# Substitutions in a nanobody designed against Corynebacterium heme oxygenase

The target was heme oxygenase (biliverdin-producing) from Corynebacterium.

Target sequence: MSAPIVERPTTPLSQLLREGTMAAHQDAEESDFMAQLLDGHLNTRAAHLLTGQLGFVYEALEDAMRAVADSPAVATIYDPNLERVPALRSDLENMLGAEWESHVTMLPATARYVARLRGLAEQGDALRLIAHHYVRYLGDISGGQVIRKRLHGLYGISMDHLLFYDFAAIGKIPPYRTNYRKSLDALPLDHASQQVLVEEAKKAFAFNSAVFAELQASISTK

Starting nanobody, numbered sequentially along the chain: EVQLLESGGGLVQPGGSLRLSCAASGRTPSFAAMAWFRQAPGKERELVSEIFLRGATNYADSVKGRFTISRDNSKNTLYLQMNSLKPEDTAVYYCNAISTFLPHGGNYWGQGTLVTVSS

Co-folded model of the target and the binder:
Amino acid sequence: MSAPIVERPTTPLSQLLREGTMAAHQDAEESDFMAQLLDGHLNTRAAHLLTGQLGFVYEALEDAMRAVADSPAVATIYDPNLERVPALRSDLENMLGAEWESHVTMLPATARYVARLRGLAEQGDALRLIAHHYVRYLGDISGGQVIRKRLHGLYGISMDHLLFYDFAAIGKIPPYRTNYRKSLDALPLDHASQQVLVEEAKKAFAFNSAVFAELQASISTK
Amino acid sequence: EVQLLESGGGLVQPGGSLRLSCAASGRTPSFAAMAWFRQAPGKERELVSEIFLRGATNYADSVKGRFTISRDNSKNTLYLQMNSLKPEDTAVYYCNAISTFLPHGGNYWGQGTLVTVSS
Repeated sequence: MSAPIVERPTTPLSQLLREGTMAAHQDAEESDFMAQLLDGHLNTRAAHLLTGQLGFVYEALEDAMRAVADSPAVATIYDPNLERVPALRSDLENMLGAEWESHVTMLPATARYVARLRGLAEQGDALRLIAHHYVRYLGDISGGQVIRKRLHGLYGISMDHLLFYDFAAIGKIPPYRTNYRKSLDALPLDHASQQVLVEEAKKAFAFNSAVFAELQASISTK
Repeated sequence: EVQLLESGGGLVQPGGSLRLSCAASGRTPSFAAMAWFRQAPGKERELVSEIFLRGATNYADSVKGRFTISRDNSKNTLYLQMNSLKPEDTAVYYCNAISTFLPHGGNYWGQGTLVTVSS
């Protein structure tokens, strides 16, 4: 005698993520800082400041993902070819010189974002960390080429100084994104766990919007 | 799924005018930028004009003063007013819309609308 466990067809996790984060994505996209940066109304210093904050965020994110790498769920999406810290360090050195670390300061919003990532790692919360991985890396591979070209064209930043946006190591982006989506949809999550992941993805966008808001404030002071 | 649909192309005499439209449909994200590109026979696709979320615009030198881009952010609709058309403007015109930070994809293209400038 066996008791079959038959889960009814459910909405794929990737669809829940896309639909559940629409408003949070809109807030990030329409942030004053990012809108002005991509519109050509800022300057190379604004781009350098953004890169500095990304350095802090990706260091924390990549450390956190390594801390939960033994999780079977994380293993389905973890990919060293996505990792950005070496590229960010190269970009920052090229932008700010060999002493670049003395020229970057973690903003309060960045500190809260980093604390969230480190706290999730300390708790072993692989599920919520997958949400942060999704928001940052899938966002980067999808929008990064556009951002790279605009920063180069608008502000004259060398393509070799924008290595953060270079994902050549993962091959062609559309099939990579499709495979990543399939891996998310294959995770054996109940509905409650899916909702936890969607809510954390909304928080991930909100953390990024807060960094953009504080970047905007920092460029308004002279 | 975002779909971009161009309209307003056609055959026009030199010196004439056309107005292109591009309507975005589906569950559309916020777009950081929208643009018109064109591709003439035997040539590479080239940027004609772009308009950013805050209204900044850019035009190819070959169309400055003759073409005007505009967007209606409330309807996610893009326009290109083309005046004083020349045979060199003959091309398929493509709508492009770009979102950033969008994990499932953020660079959208229409199917194109043909503009022919011929006597």

All structures were computed rather than measured, so every effect on binding is a prediction.

## 1. A56S, S99A, T100D and F101Y

Binder A56 in CDR2 grazed target D39 and H41, and S99 in CDR3 grazed H25 and E29. Binder T100 hydrogen-bonded to H25 and E29 and lay against I147, while F101 met target M34 and F212.

The predicted effect was strongly negative, and no reliable complex was obtained. Aspartate at 100 may have been repelled by target E29, although no substitution was isolated. The starting design remained the template.

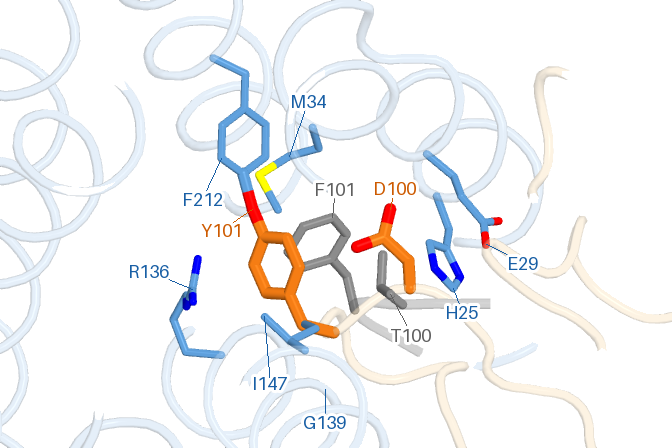
F101Y and T100D with target H25, E29, M34, I147 and F212, showing old side chains in gray, new ones in orange and target residues in blue. Only one of the repeated predictions is pictured each time, with dashes for its possible hydrogen bonds; some don't hold up in repeat predictions, and the text doesn't count them.

## 2. L53Y and P103G

Binder L53 in CDR2 touched target E30. P103 in CDR3 nestled against target Y134, L138 and F205, with its backbone hydrogen-bonded to S142.

This pair had a large negative predicted effect and left the binding mode uncertain. Glycine removes the proline ring and loosens the backbone, a plausible cost in this largely hydrophobic site, but L53Y may also have contributed.

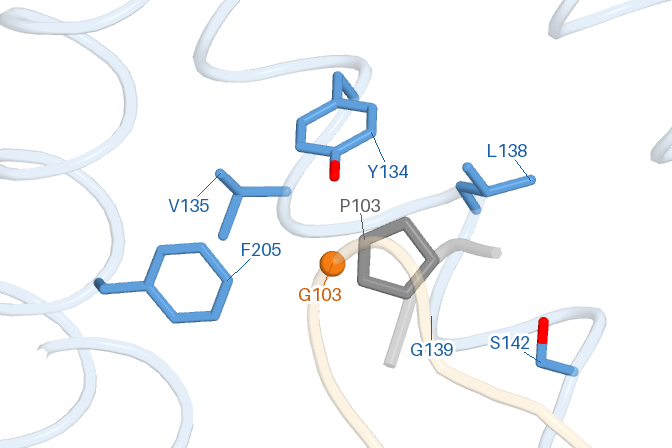
P103G with target Y134, L138, S142 and F205.

## 3. S30N and F52Q

In CDR1, binder S30 contacted target Q26, E29 and E30, hydrogen-bonding to the last. F52 in CDR2 rested against target L38, D39 and R150.

The predicted effect was markedly negative, with no dependable placement of the nanobody. Glutamine probably replaced the broad aromatic surface at 52 poorly, though its role could not be separated from that of S30N.

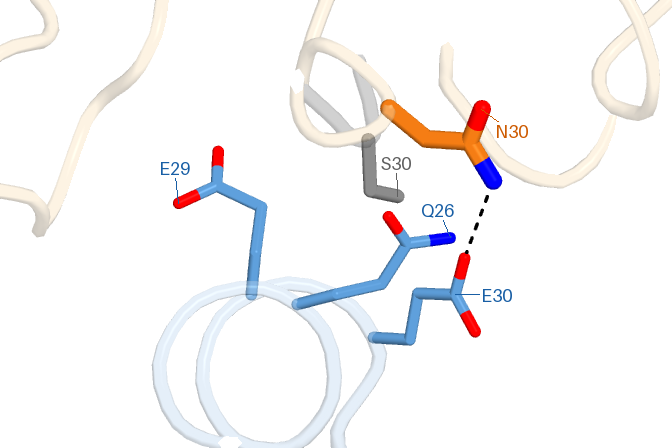
S30N with target Q26, E29 and E30.

## 4. F52D, A56Y, T100E and H104W

Binder F52 and A56 bordered target D39, and T100 was hydrogen-bonded to H25 and E29. H104 in CDR3 touched target R18, and its backbone bonded to R177.

Together, the substitutions had a strongly negative predicted effect, and the modeled interface was unresolved. New carboxylates near target D39 and E29 may have been repelled, or the larger rings at 56 and 104 may have crowded the site.

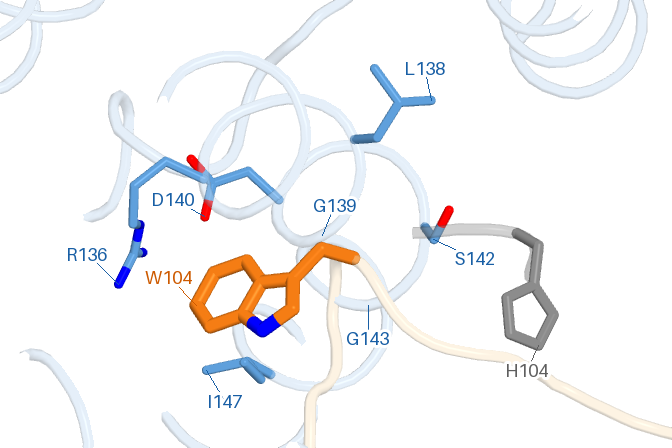
H104W with target L138, G139, S142 and I147, the variant being overlaid on the template's pose.

## 5. T100I

Binder T100 in CDR3 lay against target I147, bonding to H25 and E29 through its backbone and to E29 through its hydroxyl.

The predicted effect was positive, and this variant became the template. I100 kept the backbone bond to E29 and contacted target G143, V146 and I147. Elsewhere, the backbone of binder A32 gained a hydrogen bond to target E29, and those of R54 and G55 bonded to D39, while binder E50 lost its salt bridge to R150. Hydrophobic contact at 100 apparently mattered more than the hydroxyl, consistent with the poor predictions for both variants that put an acid there.

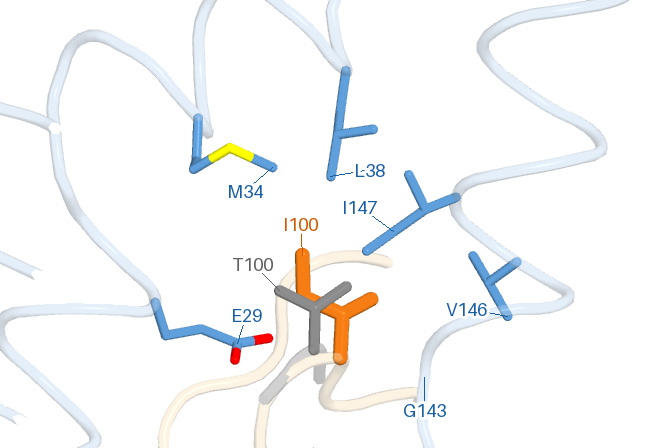
T100I with target E29, G143, V146 and I147.

## 6. E50N and R54K

Both positions lie in CDR2. Binder E50 now only brushed target R150, whereas R54 formed a salt bridge with D32, touched A35 and D39, and bonded to D39 through its backbone.

A large negative effect was predicted, and no credible bound arrangement emerged. Lysine keeps the charge but lacks arginine's flat, multiply bonding guanidinium group, which may matter at D32. An effect of E50N could not be excluded.

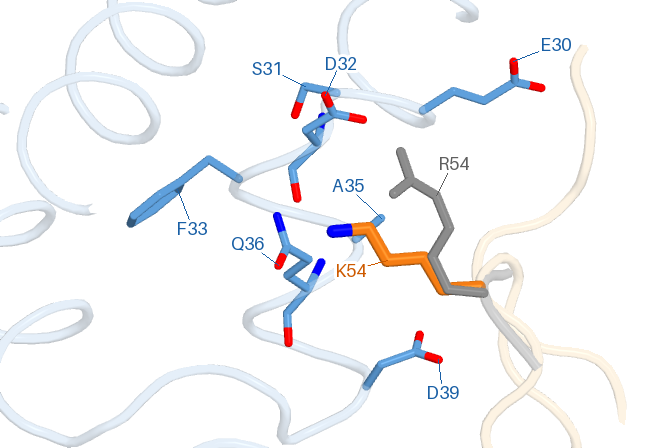
R54K with target D32, A35 and D39, the variant being overlaid on the template's pose.

## 7. P103Y

The ring of binder P103 in CDR3 sat among target Y134, L138 and F205, and its backbone bonded to S142.

The predicted effect of this single substitution was strongly negative, leaving no trustworthy pose. Together with the glycine in variant 2, this suggested that the site needs the compact ring of proline, its constraint on the loop, or both.

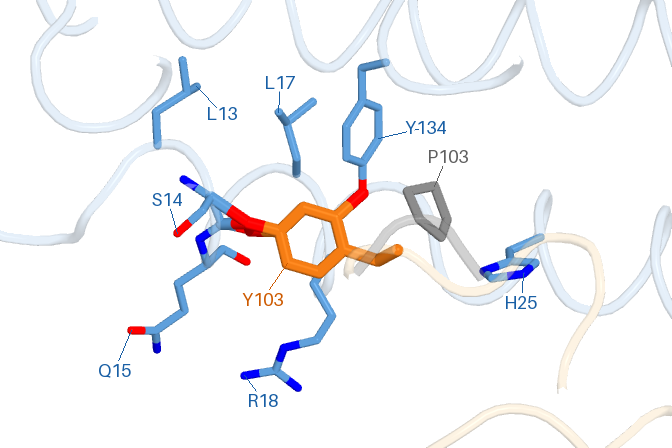
P103Y with target L17, R18, H25 and Y134.

## 8. F52Y and A56G

In the template's CDR2, F52 leaned on target R150. A56 touched target D39 and hydrogen-bonded to it through the backbone.

The pair had a positive predicted effect and was carried forward in the new template. Y52 contacted target L38 and D39 as well as R150, and G56 retained the backbone bond. Tyrosine may suit this mixed polar and hydrophobic patch, and glycine may ease the neighboring turn, but neither was tested alone.

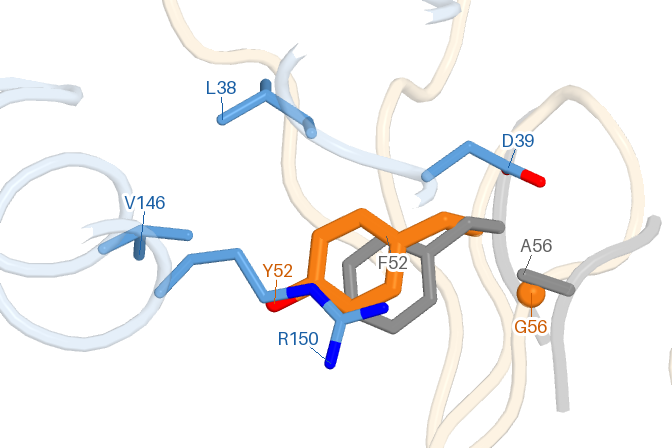
F52Y and A56G with target L38, D39, V146 and R150.

## 9. A32L and R54S

Binder A32 in CDR1 sat against target E29 and formed a backbone hydrogen bond with it. R54 in CDR2 contacted target D32, A35 and D39, with a salt bridge to D32.

Here the predicted effect was negative and large, and the nanobody could not be placed with confidence. Serine cannot form the salt bridge, and leucine may have crowded E29; either could account for the result.

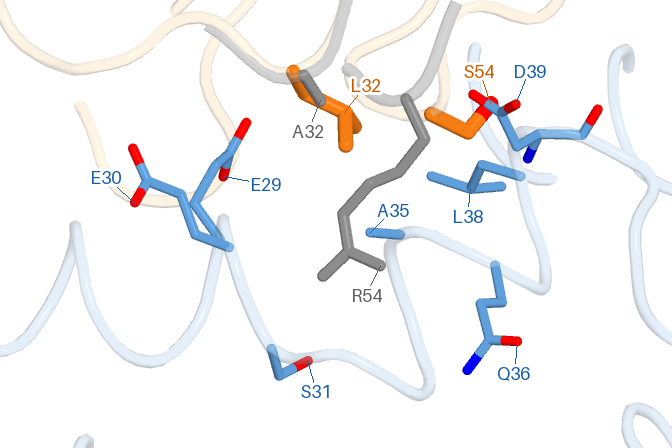
R54S and A32L with target E29, A35 and D39, the variant being overlaid on the template's pose.

## 10. P29F, S30T, A33R and L102D

In CDR1, binder P29 skimmed target M22 and H25, S30 contacted Q26, E29 and E30, and A33 had no stable partner. L102 in CDR3 touched target H25, with a backbone bond to S142.

The combined predicted effect was positive, making this variant the template. F29 spread across target M22, H25 and Q26, R33 reached V146, and D102 kept the contacts of leucine. T30 lost the hydrogen bond to E30 and made only slight contact.

Target E29 gained a salt bridge from binder R27 and a hydrogen bond from S99, but lost a backbone bond from F101. Binder Y52 gained contact with target V146 as I100 lost it, and R54 no longer rested against D39. Broader coverage by CDR1 may explain the gain, although the substitutions acted as a set.

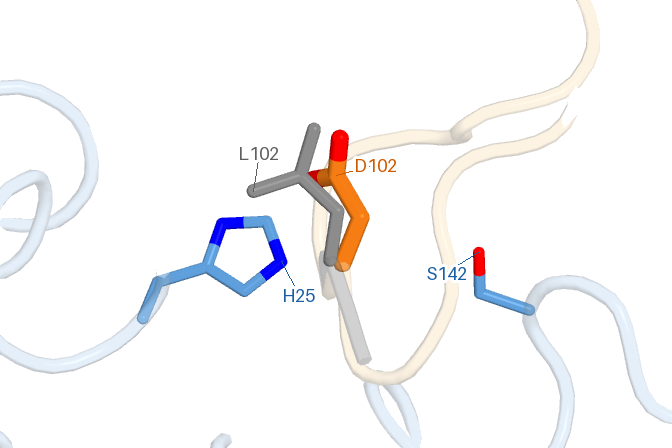
L102D with target H25 and S142.

## 11. Y52V

Binder Y52 in CDR2 spanned target L38, D39, V146 and R150.

The predicted effect was strongly negative. V52 reached only D39 and R150, and binder R54 lost its backbone bond to D39. The salt bridge from binder E50 to target R150 returned but did not compensate. Valine was probably too short to cover the patch, in keeping with the poor predictions for the other variants lacking a ring at 52.

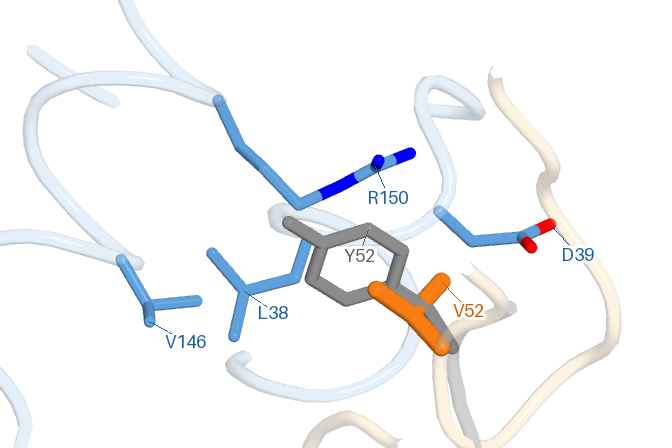
Y52V with target L38, D39, V146 and R150.

## 12. A32P and H104D

Binder A32 in CDR1 touched target E29 and bonded to it through the backbone. H104 in CDR3 now contacted target S14, R18 and Y134, hydrogen-bonding to Y134.

For this pair the predicted effect was negative. P32 lost the backbone bond, as expected of a residue with no amide hydrogen. D104 formed a salt bridge with R18 but gave up S14 and Y134. Binder F29 also lost target H25, and Y52 lost V146. These losses apparently outweighed the salt bridge and the new contacts of binder R54 with D39 and P103 with R177.

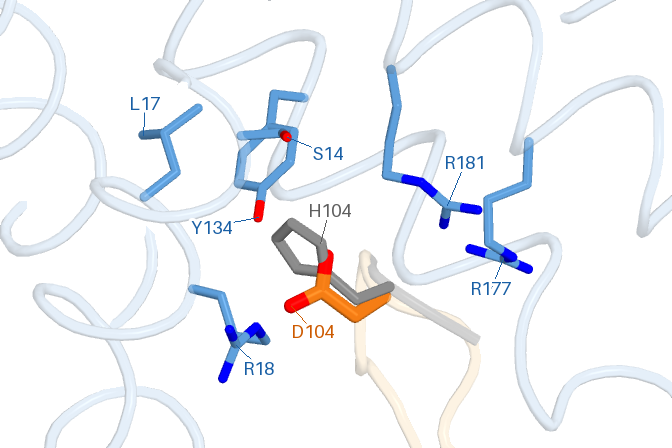
H104D with target S14, R18 and Y134.

## 13. E50Q and F101T

Binder E50 in CDR2 made marginal contact with target R150. F101 in CDR3 was lodged among target A28, E29, M34 and F212, with a hydrogen bond between its backbone and that of G139.

The substitutions had a large negative predicted effect and yielded no convincing complex. Threonine would probably underfill the space held by phenylalanine, though E50Q was not tested separately.

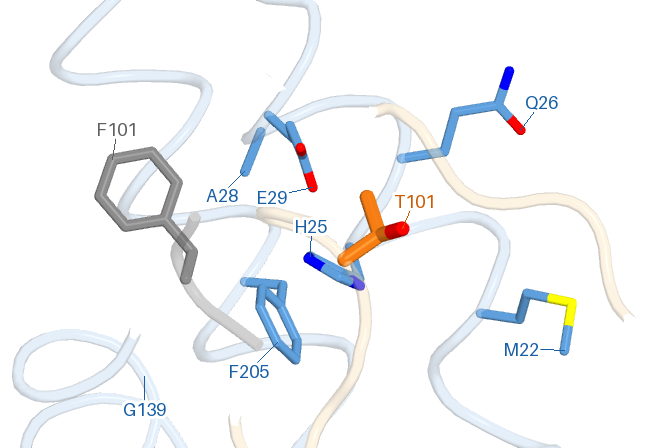
F101T with target A28, E29 and G139, the variant being overlaid on the template's pose.

## 14. D102H

Binder D102 in CDR3 touched target H25 and made a backbone hydrogen bond to S142.

A negative effect was predicted. H102 kept both interactions, so its own contacts did not explain the result. In CDR1, however, R27 lost its salt bridge to target E29, F29 lost H25 and R33 lost V146, while binder T30 gained contact with E30 and R54 with D39. The larger side chain may have shifted how the loops sat on the target.

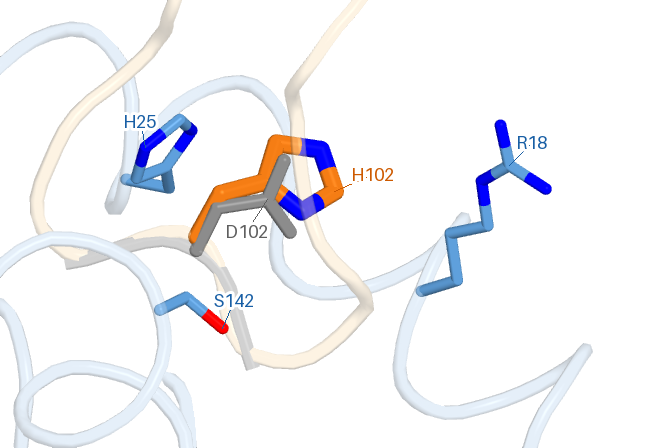
D102H with target R18, H25 and S142.

## Final design and interface preferences

Variant 10 was the best design, carrying P29F, S30T, A33R, F52Y, A56G, T100I and L102D. Its predicted binding was much better than that of the starting nanobody, and its interface was modeled with confidence.

Final sequence: EVQLLESGGGLVQPGGSLRLSCAASGRTFTFARMAWFRQAPGKERELVSEIYLRGGTNYADSVKGRFTISRDNSKNTLYLQMNSLKPEDTAVYYCNAISIFDPHGGNYWGQGTLVTVSS

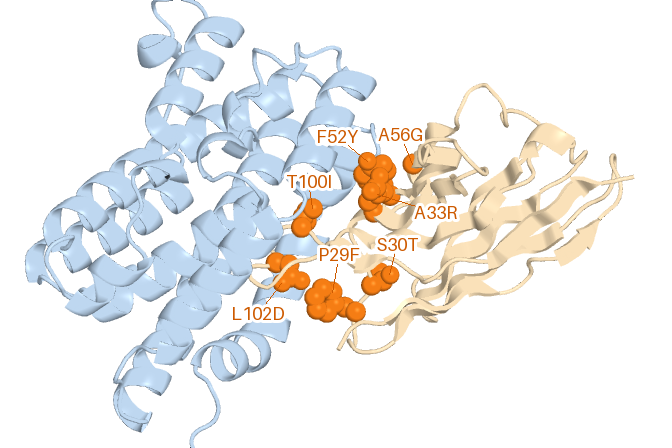
The final complex, with the target in pale blue, the binder in pale orange and side chains that differ from the start as orange spheres.

In CDR3, the predictions favored hydrophobic isoleucine at 100 beside target I147, proline at 103 against Y134, L138 and F205, and aspartate over histidine at 102. Binder F101 by target M34 and F212, and H104 by R18 and Y134, also carried the interface, although they were replaced only in combinations.

In CDR2, the predictions favored an aromatic ring at 52 across target L38, V146 and R150. The best design paired tyrosine there with G56 and kept R54 opposite target D32. In CDR1, it had F29 against target M22, H25 and Q26, R33 against V146, and R27 and a small A32 engaging E29.

The predictions argued most directly against valine at 52, tyrosine at 103 and histidine at 102. With less certainty, they disfavored acids at 100, glycine at 103, leucine or proline at 32, and replacing R54, F101 or H104. An added salt bridge did not rescue variants that gave up close contacts and hydrogen bonds elsewhere.